# Fitting a nanobody to the PanZ acetyltransferase domain

A protein surface that mixes acidic side chains, exposed backbone and aliphatic patches poses a chemical problem: a binder has to cover the greasy parts while replacing the hydrogen bonds that polar groups would otherwise make with water. The target here, a PanZ acetyltransferase (GNAT) domain-containing protein from Gammaproteobacteria, presents such a surface to a 113-residue nanobody. All structures and effects on binding described below come from computation, not experiment.

Target sequence: MPVVAEIVSEPSAQDLIDLKKTYENQDDWLQKAVAGDDMVVAGRFNDRLVCAFVLRNEADHWVLEKLQVREITRRRGVARQTLNSALKTLGFERPISADLSNHPELTDLFTELGFEATNEKTYQWQP

Starting nanobody: DVQLQASGGGSVQAGGSLRLSCVASQNIRRFYAMGWYRQVPGSQRERVALIGGGLTSYAGSVEGRFTISRDNAKNSIYLQMNNLKPEDSAVYYCRALSTGSYWGQGTQVTVSS

The two are predicted to dock like this:
């Protein structure tokens, strides 16, 4: 069951609906992406977006924020598949950091994906 | 490699209009954002307009006067600049963003009183 990651650049009307449902209508990330040069990455399954996260642009690295799986698909490995697809296929050339202090349940997942702890609850992936 | 070619600059009188074009060497759907920046000698480049994620964004000093647009079939973005002012004089650069960042060569815009 492949979820395939893609960079959100020209979302369709359905894609926007899927993203709004993923973030439960708390979707100010779109404004931040345009205003701050941030990237939105989403996972597509059966032509629907089922997971998304934001990469905040810090010049020499990315900061992963707002990882969210659509409620109906949670706990089915969707986050793992989305992140794995992104890291393997999108060609990142800078490190990606994540603060997992509010999501300690994700530390095993991020470690399996190749992130390493850098301090307290911060993890970093190297390209 | 991504190459960006900006054009359309020139000299105009205050109140005039110009349209800048930026053509990419690759399919622009690969970029999550593209935009225009400008630079006056002795200053850093400042963001003028961005398009991406289904949204547009403008610097406050140009909002209502400038319009960014994209044409995927031509691998291009444009900047329509209306009601130009002397303070809009600058070198204008296009930029494309993906996992990396790419800049075009600049095009000079000069607005005289």
């Amino acid at each position: 069951m492949p979820v395939v990651a893609e960079i959100v650049s020209e979302p369709s009307a359905q894609d926007l609906i899927d993203l709004k449902k993923t973030y439960e209508n708390q979707d100010d990330w779109l404004q931040k992406a345009v205003a701050g040069d941030d990237m939105v990455v989403a996972g597509r399954f059966n032509d629907r977006l089922v997971c998304a996260f934001v990469l905040r642009n810090e010049a020499d690295h990315w900061v992963l924020e707002k990882l969210q799986v659509r409620e109906i698909t949670r706990r089915r490995g969707v986050a793992r598949q989305t992140l794995n697809s992104a890291l393997k296929t999108l060609g990142f050339e800078r490190p990606i950091s994540a603060d997992l202090s509010n999501h300690p349940e994700l530390t095993d997942l991020f470690t399996e994906l190749g992130f390493e702890a850098t301090n307290e609850k911060t993890y970093q992936w190297q390209p | 490699d991504v190459q960006l070619q900006a054009s359309g600059g020139g000299s105009v009188q205050a109140g005039g209009s110009l349209r800048l074009s930026c053509v990419a060497s690759q399919n622009i759907r690969r970029f999550y954002a593209m935009g225009w920046y400008r630079q006056v000698p002795g200053s850093q480049r400042e963001r003028v307009a961005l398009i991406g994620g289904g949204l547009t964004s403008y610097a406050g000093s140009v909002e209502g006067r400038f319009t960014i647009s994209r044409d995927n079939a031509k691998n291009s973005i444009y900047l329509q600049m209306n009601n130009l002012k002397p303070e809009d004089s600058a070198v204008y650069y296009c930029r494309a963003l993906s996992t990396g960042s790419y800049w075009g060569q600049g095009t000079q815009v000069t607005v005289s009183s």

Residues are numbered sequentially along each chain, not by an antibody scheme. In the starting model, the binder's CDR1 meets the target around I7, S9 and D37–M39, CDR2 lies against helix residues L30 and V34, and CDR3 reaches D37, G91 and F92. Framework residues R70 and N72 engage target E10. Each variant is compared with the parent sequence, meaning the best design up to that point.

## The binder's contacts around target D37

As a result of Y32→R in CDR1, much of the predicted affinity is lost. Binder Y32 rests against target I7, D37, D38 and M39 and hydrogen-bonds to the backbone of D37. Arginine might seem suited to two aspartates, but the variant cannot be placed reliably on the target. Its charge probably cannot replace a ring that covers nonpolar surface while presenting a hydroxyl. The parent keeps Y32.

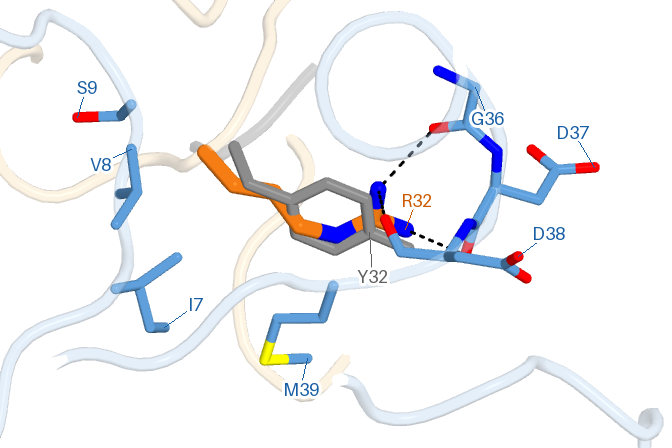
Y32→R near target I7, S9, D37, D38 and M39, with the old side chain in gray, the new one in orange and target residues in blue. Here and below, any dashes link polar atoms that lie close in one sampled model; a bond that most other predictions lack is treated as absent in the text.

Mutation L97→Y, in CDR3. Predicted affinity for the target: much worse. The binder's leucine sits against target D37, whereas the tyrosine variant has no dependable binding geometry. A larger, rigid side chain may crowd the approach to this aspartate. L97 stays.

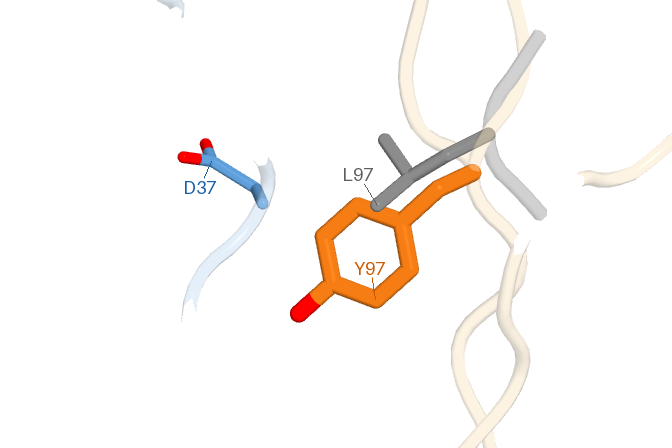
L97→Y beside target D37.

## Where CDR1 and CDR2 meet the target

Once G53→L is introduced into CDR2, the modelled interaction strengthens greatly. The glycine offers only a backbone-to-backbone hydrogen bond with target S9. Leucine keeps that bond and adds a side chain that nestles among target V8, L30, V34 and V40, an aliphatic cluster whose burial is the likely source of the gain. Elsewhere, binder Y32 now lies against target S9, the backbone of binder T56 hydrogen-bonds to target Q31, and binder S57 meets target A35. This variant becomes the parent sequence.

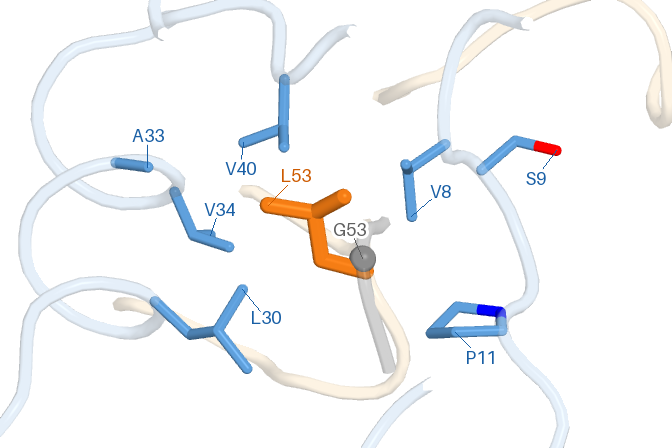
G53→L among target V8, S9, L30, V34 and V40.

Introduced into this parent, F31→Q in CDR1 produces a large loss in predicted binding. Binder F31 only grazes target S9, yet with glutamine no convincing complex emerges. So light a contact does not explain the result; the phenylalanine may instead support the shape of its own loop. F31 is retained.

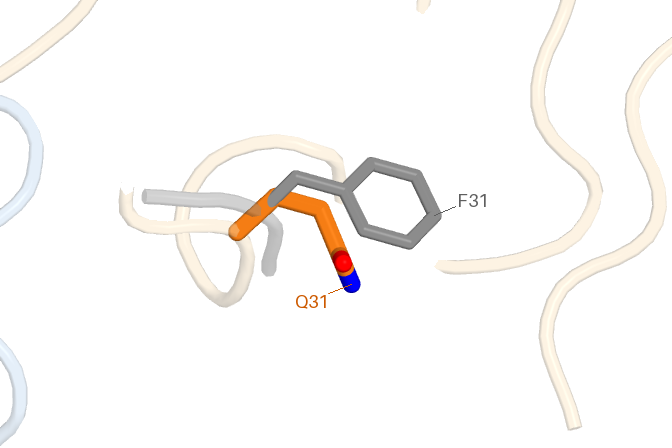
F31→Q, with no target residue close enough to be drawn.

Taken alone, the G52→H variant is expected to bind more tightly than the parent. Glycine at this CDR2 position merely brushes target S9 and V34. Histidine fits against target A33, V34 and D37 and hydrogen-bonds to the backbone of V34, G36 and D38. A compact ring with polar nitrogens plausibly suits this spot, where the helix gives way to a loop and leaves backbone groups available.

There are costs: binder Y32 loses a contact with target W62, and target D37 loses a hydrogen bond from binder Y37 and a salt bridge from binder R47. On balance the mutation is favored, and H52 joins L53 in the parent.

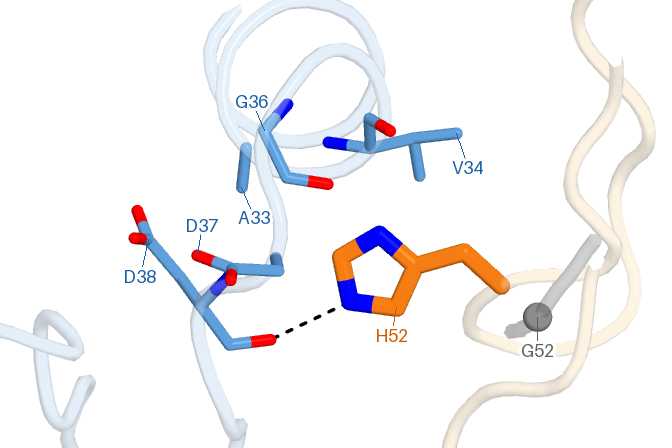
G52→H beside target A33, V34, G36, D37 and D38.

With that parent as the baseline, R29→L together with Y32→L sharply lowers predicted affinity. In the parent, binder R29 makes a backbone hydrogen bond to target S9, while Y32 spans target I7, S9 and D37–M39 and bonds to the D37 backbone. The double variant finds no trustworthy position on the target. This comparison cannot divide the blame between the two CDR1 mutations, and neither is kept.

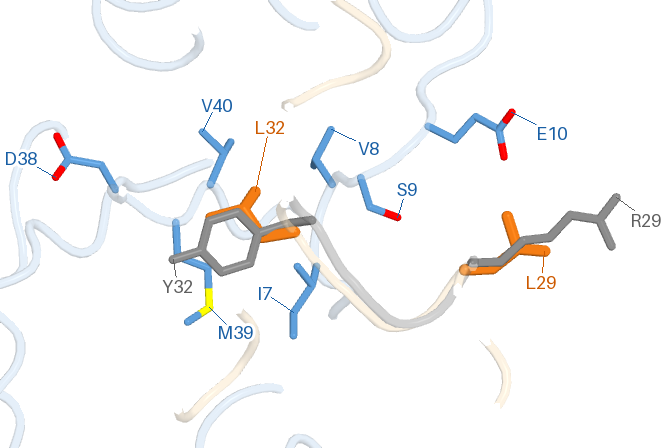
R29→L and Y32→L near target I7, S9, E10, D38 and M39.

## The CDR3 rim and the aliphatic cluster

As a result of G100→V in CDR3, predicted affinity is neither appreciably gained nor lost. The binder's glycine has no consistent partner on the target, and valine only skims target E93. A small hydrocarbon beside a glutamate at the rim presumably buries little useful surface. The parent is unchanged.

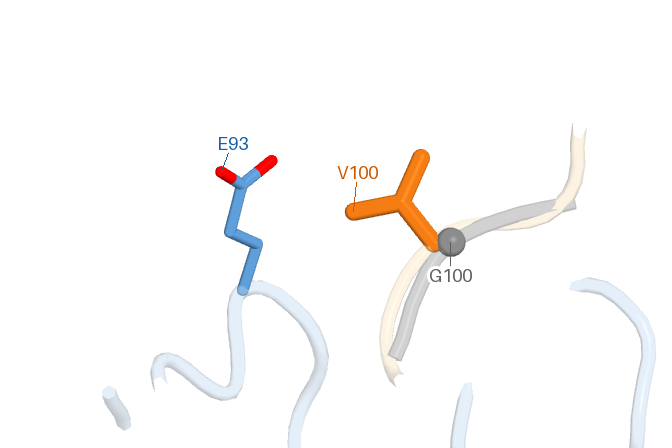
G100→V near target E93.

Mutation L53→R, in CDR2. Predicted affinity for the target: much worse. In the current parent, binder L53 leans on target V8 and V40; with arginine, the complex is no longer modelled with any certainty. The likely difficulty is that a long, charged side chain would give up water to enter a site lined with valines. L53 stays.

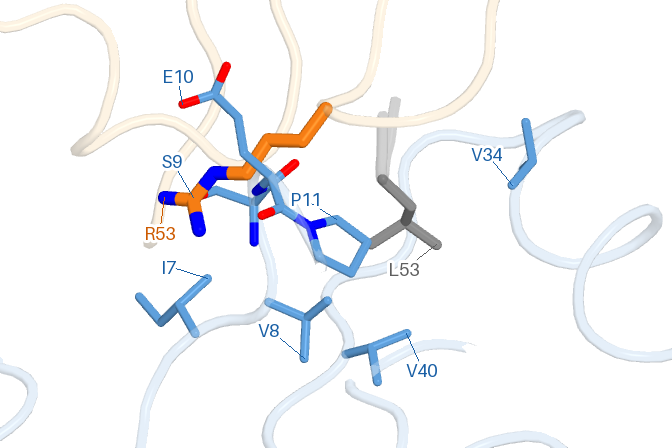
L53→R, with the variant laid onto the earlier design's pose, near target V8, S9, E10, V34 and V40.

Once L53→I is introduced, the modelled interaction persists essentially unaltered. Where the binder's leucine contacts target V8 and V40, isoleucine contacts P11 and V40, trading one nonpolar neighbor for another. Set beside glycine and arginine, this suggests that the site wants an aliphatic group of about this size and tolerates different branching. With no clear advantage to isoleucine, the parent keeps leucine.

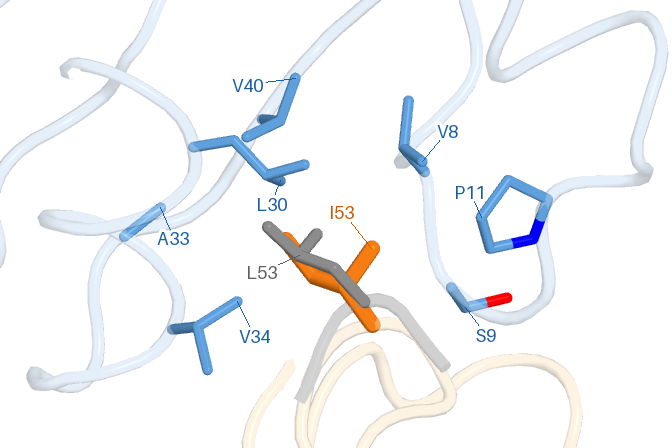
L53→I among target V8, P11, L30, V34 and V40.

## The D37–M39 segment and its neighbors

Introduced into the parent, L97→W produces a large loss in computed binding. Tryptophan preserves the leucine's contact with target D37 and even adds a hydrogen bond to it, but the salt bridge between binder R95 and that same aspartate disappears. As with tyrosine, a bulky ring may disturb the arrangement around D37. A new hydrogen bond has to be weighed against what is lost next to it, and L97 remains.

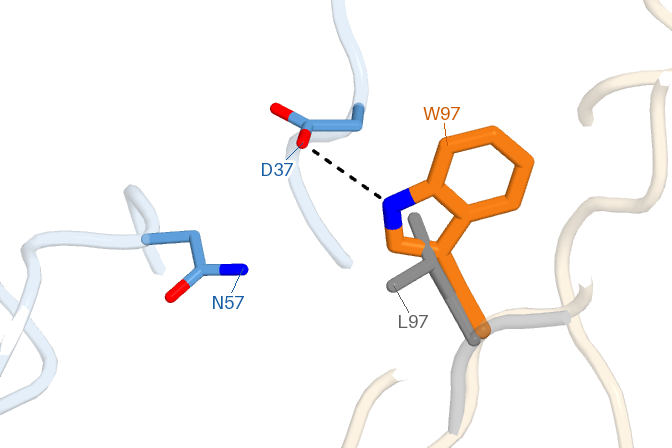
L97→W beside target D37 and N57.

Taken together, Y32→E and L53→F give a variant expected to bind far less tightly than the parent. Binder Y32 ordinarily covers target I7, S9 and D37–M39, and L53 meets V8 and V40, but the double variant has no credible docked arrangement. Glutamate would bring negative charge toward two aspartates, and phenylalanine might be too large for the aliphatic cluster. Either could contribute, so this is no verdict on phenylalanine alone. Both mutations are dropped.

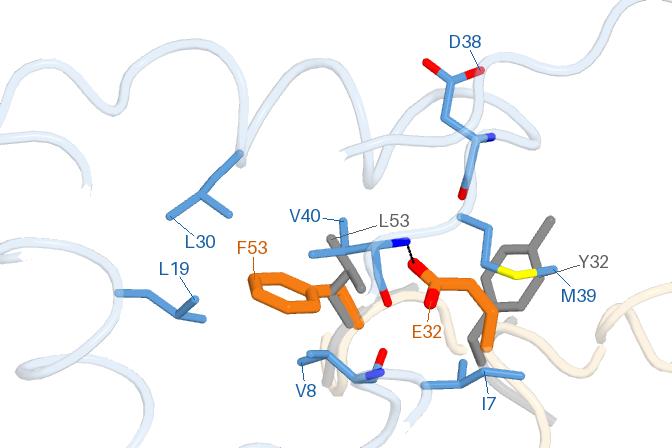
Y32→E and L53→F near target I7, V8, L30, D38, M39 and V40.

With the parent as the baseline, Y32→L by itself sharply lowers predicted affinity. The tyrosine's broad contact with target I7, S9 and D37–M39 and its bond to the D37 backbone give way to an unresolved binding mode. This mutation is therefore enough for a loss like that of the earlier pairing with R29→L. Since neither arginine nor leucine can stand in, the site probably needs the flat ring, its hydroxyl, or both. Y32 stays.

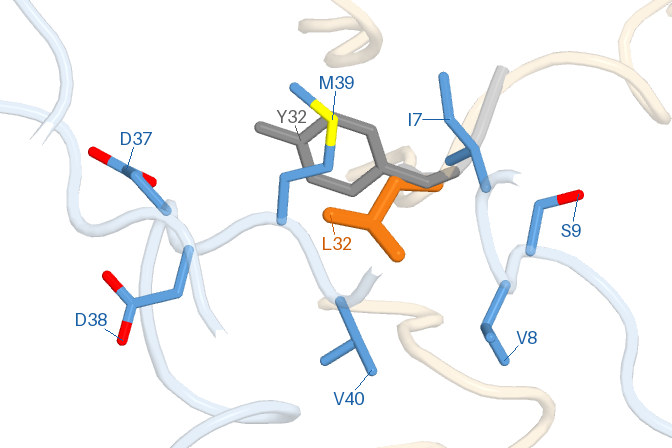
Y32→L near target I7, S9, D37, D38 and M39.

## Loop edges and the surface around target S9

As a result of R30→P in CDR1 and S101→T in CDR3, predicted affinity is gained. Neither original binder residue has a lasting target contact, and the replacements make only glancing ones: P30 with target I7 and S9, T101 with target N57. Binder L53 picks up contact with target L30. Meanwhile binder R47 and T99 lose their hydrogen bonds to the backbones of target A35 and G91, respectively, and binder L55 loses contact with target V34.

These contacts do not clearly account for the improvement. Proline may stiffen CDR1 in a useful shape, but neither mutation is tested separately, so the credit belongs to the pair. Both enter the parent sequence.

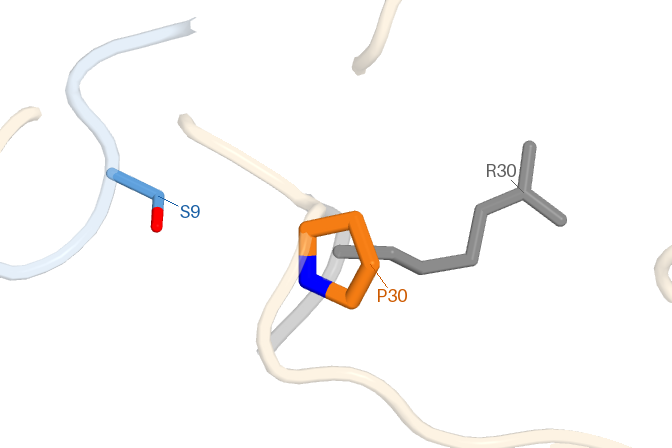
R30→P near target S9.

Mutations L53→D and S98→F. Predicted affinity for the target: much worse. Binder L53 now sits among target V8, L30, V34 and V40, while S98 in CDR3 lies just within reach of target M39 and W62. With both replaced, no reliable complex forms in the model. Burying a carboxylate in the aliphatic cluster should be costly, in keeping with the arginine result, but the phenylalanine's share is unknown. Neither is carried forward.

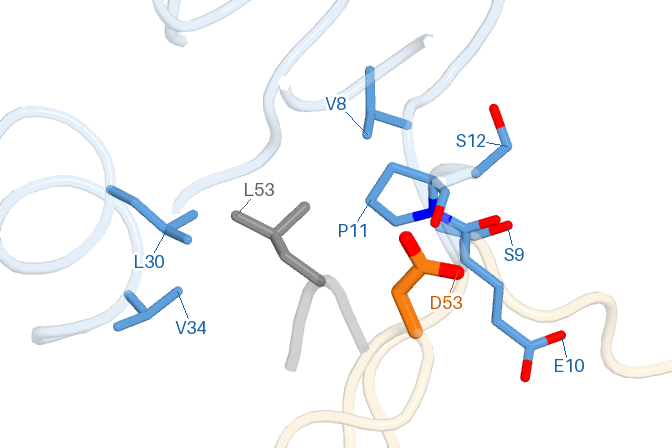
L53→D, with the variant laid onto the earlier design's pose, near target V8, S9, P11, L30 and V34.

Once R29→H is introduced into CDR1, the modelled interaction weakens greatly. Binder R29 makes a backbone hydrogen bond to target S9, whereas histidine holds no steady contact, and the nanobody shifts on the target. A backbone bond does not in itself require arginine, so the side chain may help indirectly, through loop shape or attraction to this acidic surface. R29 is retained.

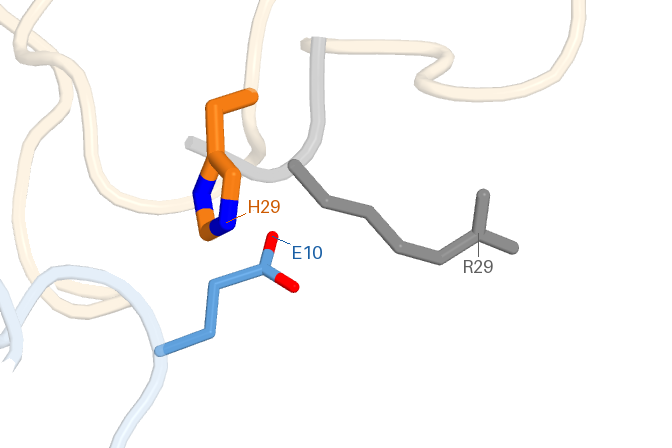
R29→H near target E10.

Introduced into the parent, G54→Y in CDR2 produces a loss in predicted binding. Binder G54 makes a backbone-to-backbone hydrogen bond with target S9. Tyrosine gives up that bond and reaches target P11, L16 and L30. Binder L55 regains target V34, but both L53 and L55 lose target L30. The ring appears to compete with its neighbors for the same surface, while glycine probably lets the backbone approach closely. G54 stays.

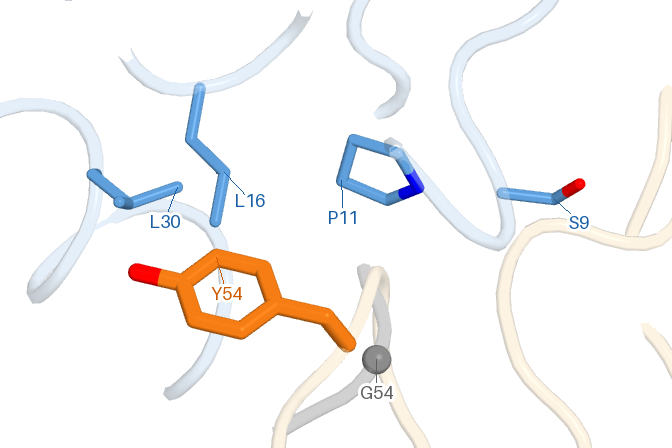
G54→Y near target S9, P11, L16 and L30.

## CDR3 and the D37 carboxylate

Taken alone, the L97→H variant is expected to bind far less tightly than the parent. Histidine touches target D37 just as leucine does, but binder H52 loses its own contact with that residue. Tyrosine, tryptophan and histidine all fare badly here, which suggests that a rigid ring fits poorly among the binder side chains converging on D37. The parent keeps L97.

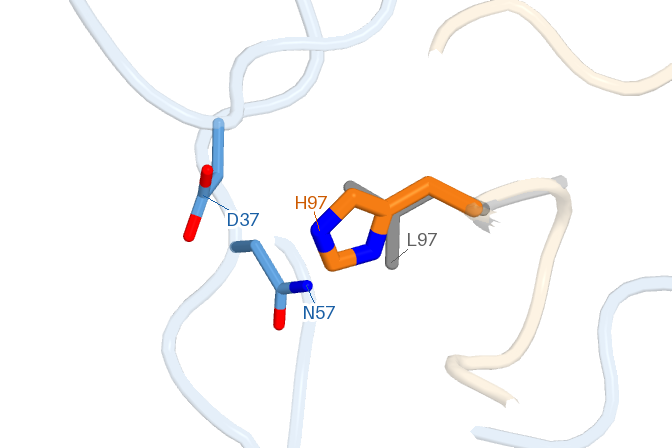
L97→H beside target D37 and N57.

With the parent as the baseline, R95→M in CDR3 sharply lowers predicted affinity. Binder R95 forms a salt bridge with target D37. Methionine is long but uncharged and makes no persistent target contact, and binder L55 also loses target L30. The missing charge pair is the simplest explanation, consistent with its loss in the L97→W variant. R95 stays.

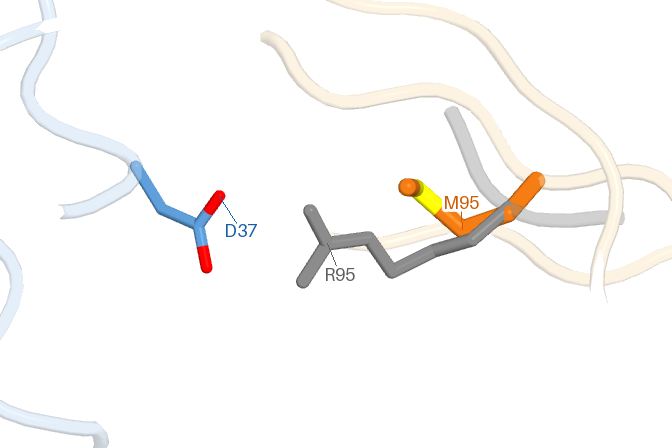
R95→M near target D37.

## What this target wants from a binder

The best design carries R30→P, G52→H, G53→L and S101→T. It is predicted to bind far better than the starting nanobody, and its interface is modelled with confidence.

Final nanobody: DVQLQASGGGSVQAGGSLRLSCVASQNIRPFYAMGWYRQVPGSQRERVALIHLGLTSYAGSVEGRFTISRDNAKNSIYLQMNNLKPEDSAVYYCRALSTGTYWGQGTQVTVSS

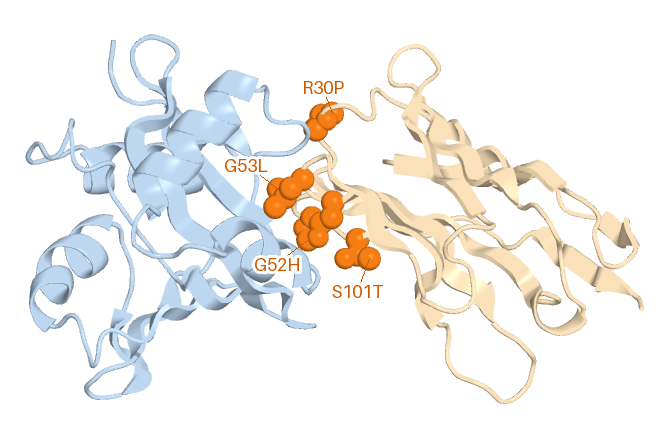
The whole final complex, with the target in pale blue, the binder in pale orange and the side chains that differ from the start as orange spheres.

The predictions favor a medium-sized aliphatic side chain at binder position 53, leucine or about equally isoleucine, in the cluster formed by target V8, L30, V34 and V40. Beside it, they favor histidine at 52 for bonding to the target backbone at G36 and D38, and glycine at 54 for a close backbone approach to target S9.

Around target D37, the preferred binder residues are tyrosine at 32 for broad coverage and a hydrogen bond, arginine at 95 for a salt bridge, and leucine at 97. In CDR1, R29 and F31 are worth preserving despite their sparse contacts, and P30 is supported only jointly with T101 in CDR3. The final model also has binder R47 paired with target D37, R70 and N72 holding target E10, L55 against target L30, and T99 against target G91 and F92, although no variant tests these positions.

The predictions argue against charge at binder position 53, rings at 97, a bulky residue at 54, and removal of the tyrosine at 32 or the positive charge at 95. They favor filling vacant space with matching chemistry while leaving the central contacts at target S9 and D37 in place.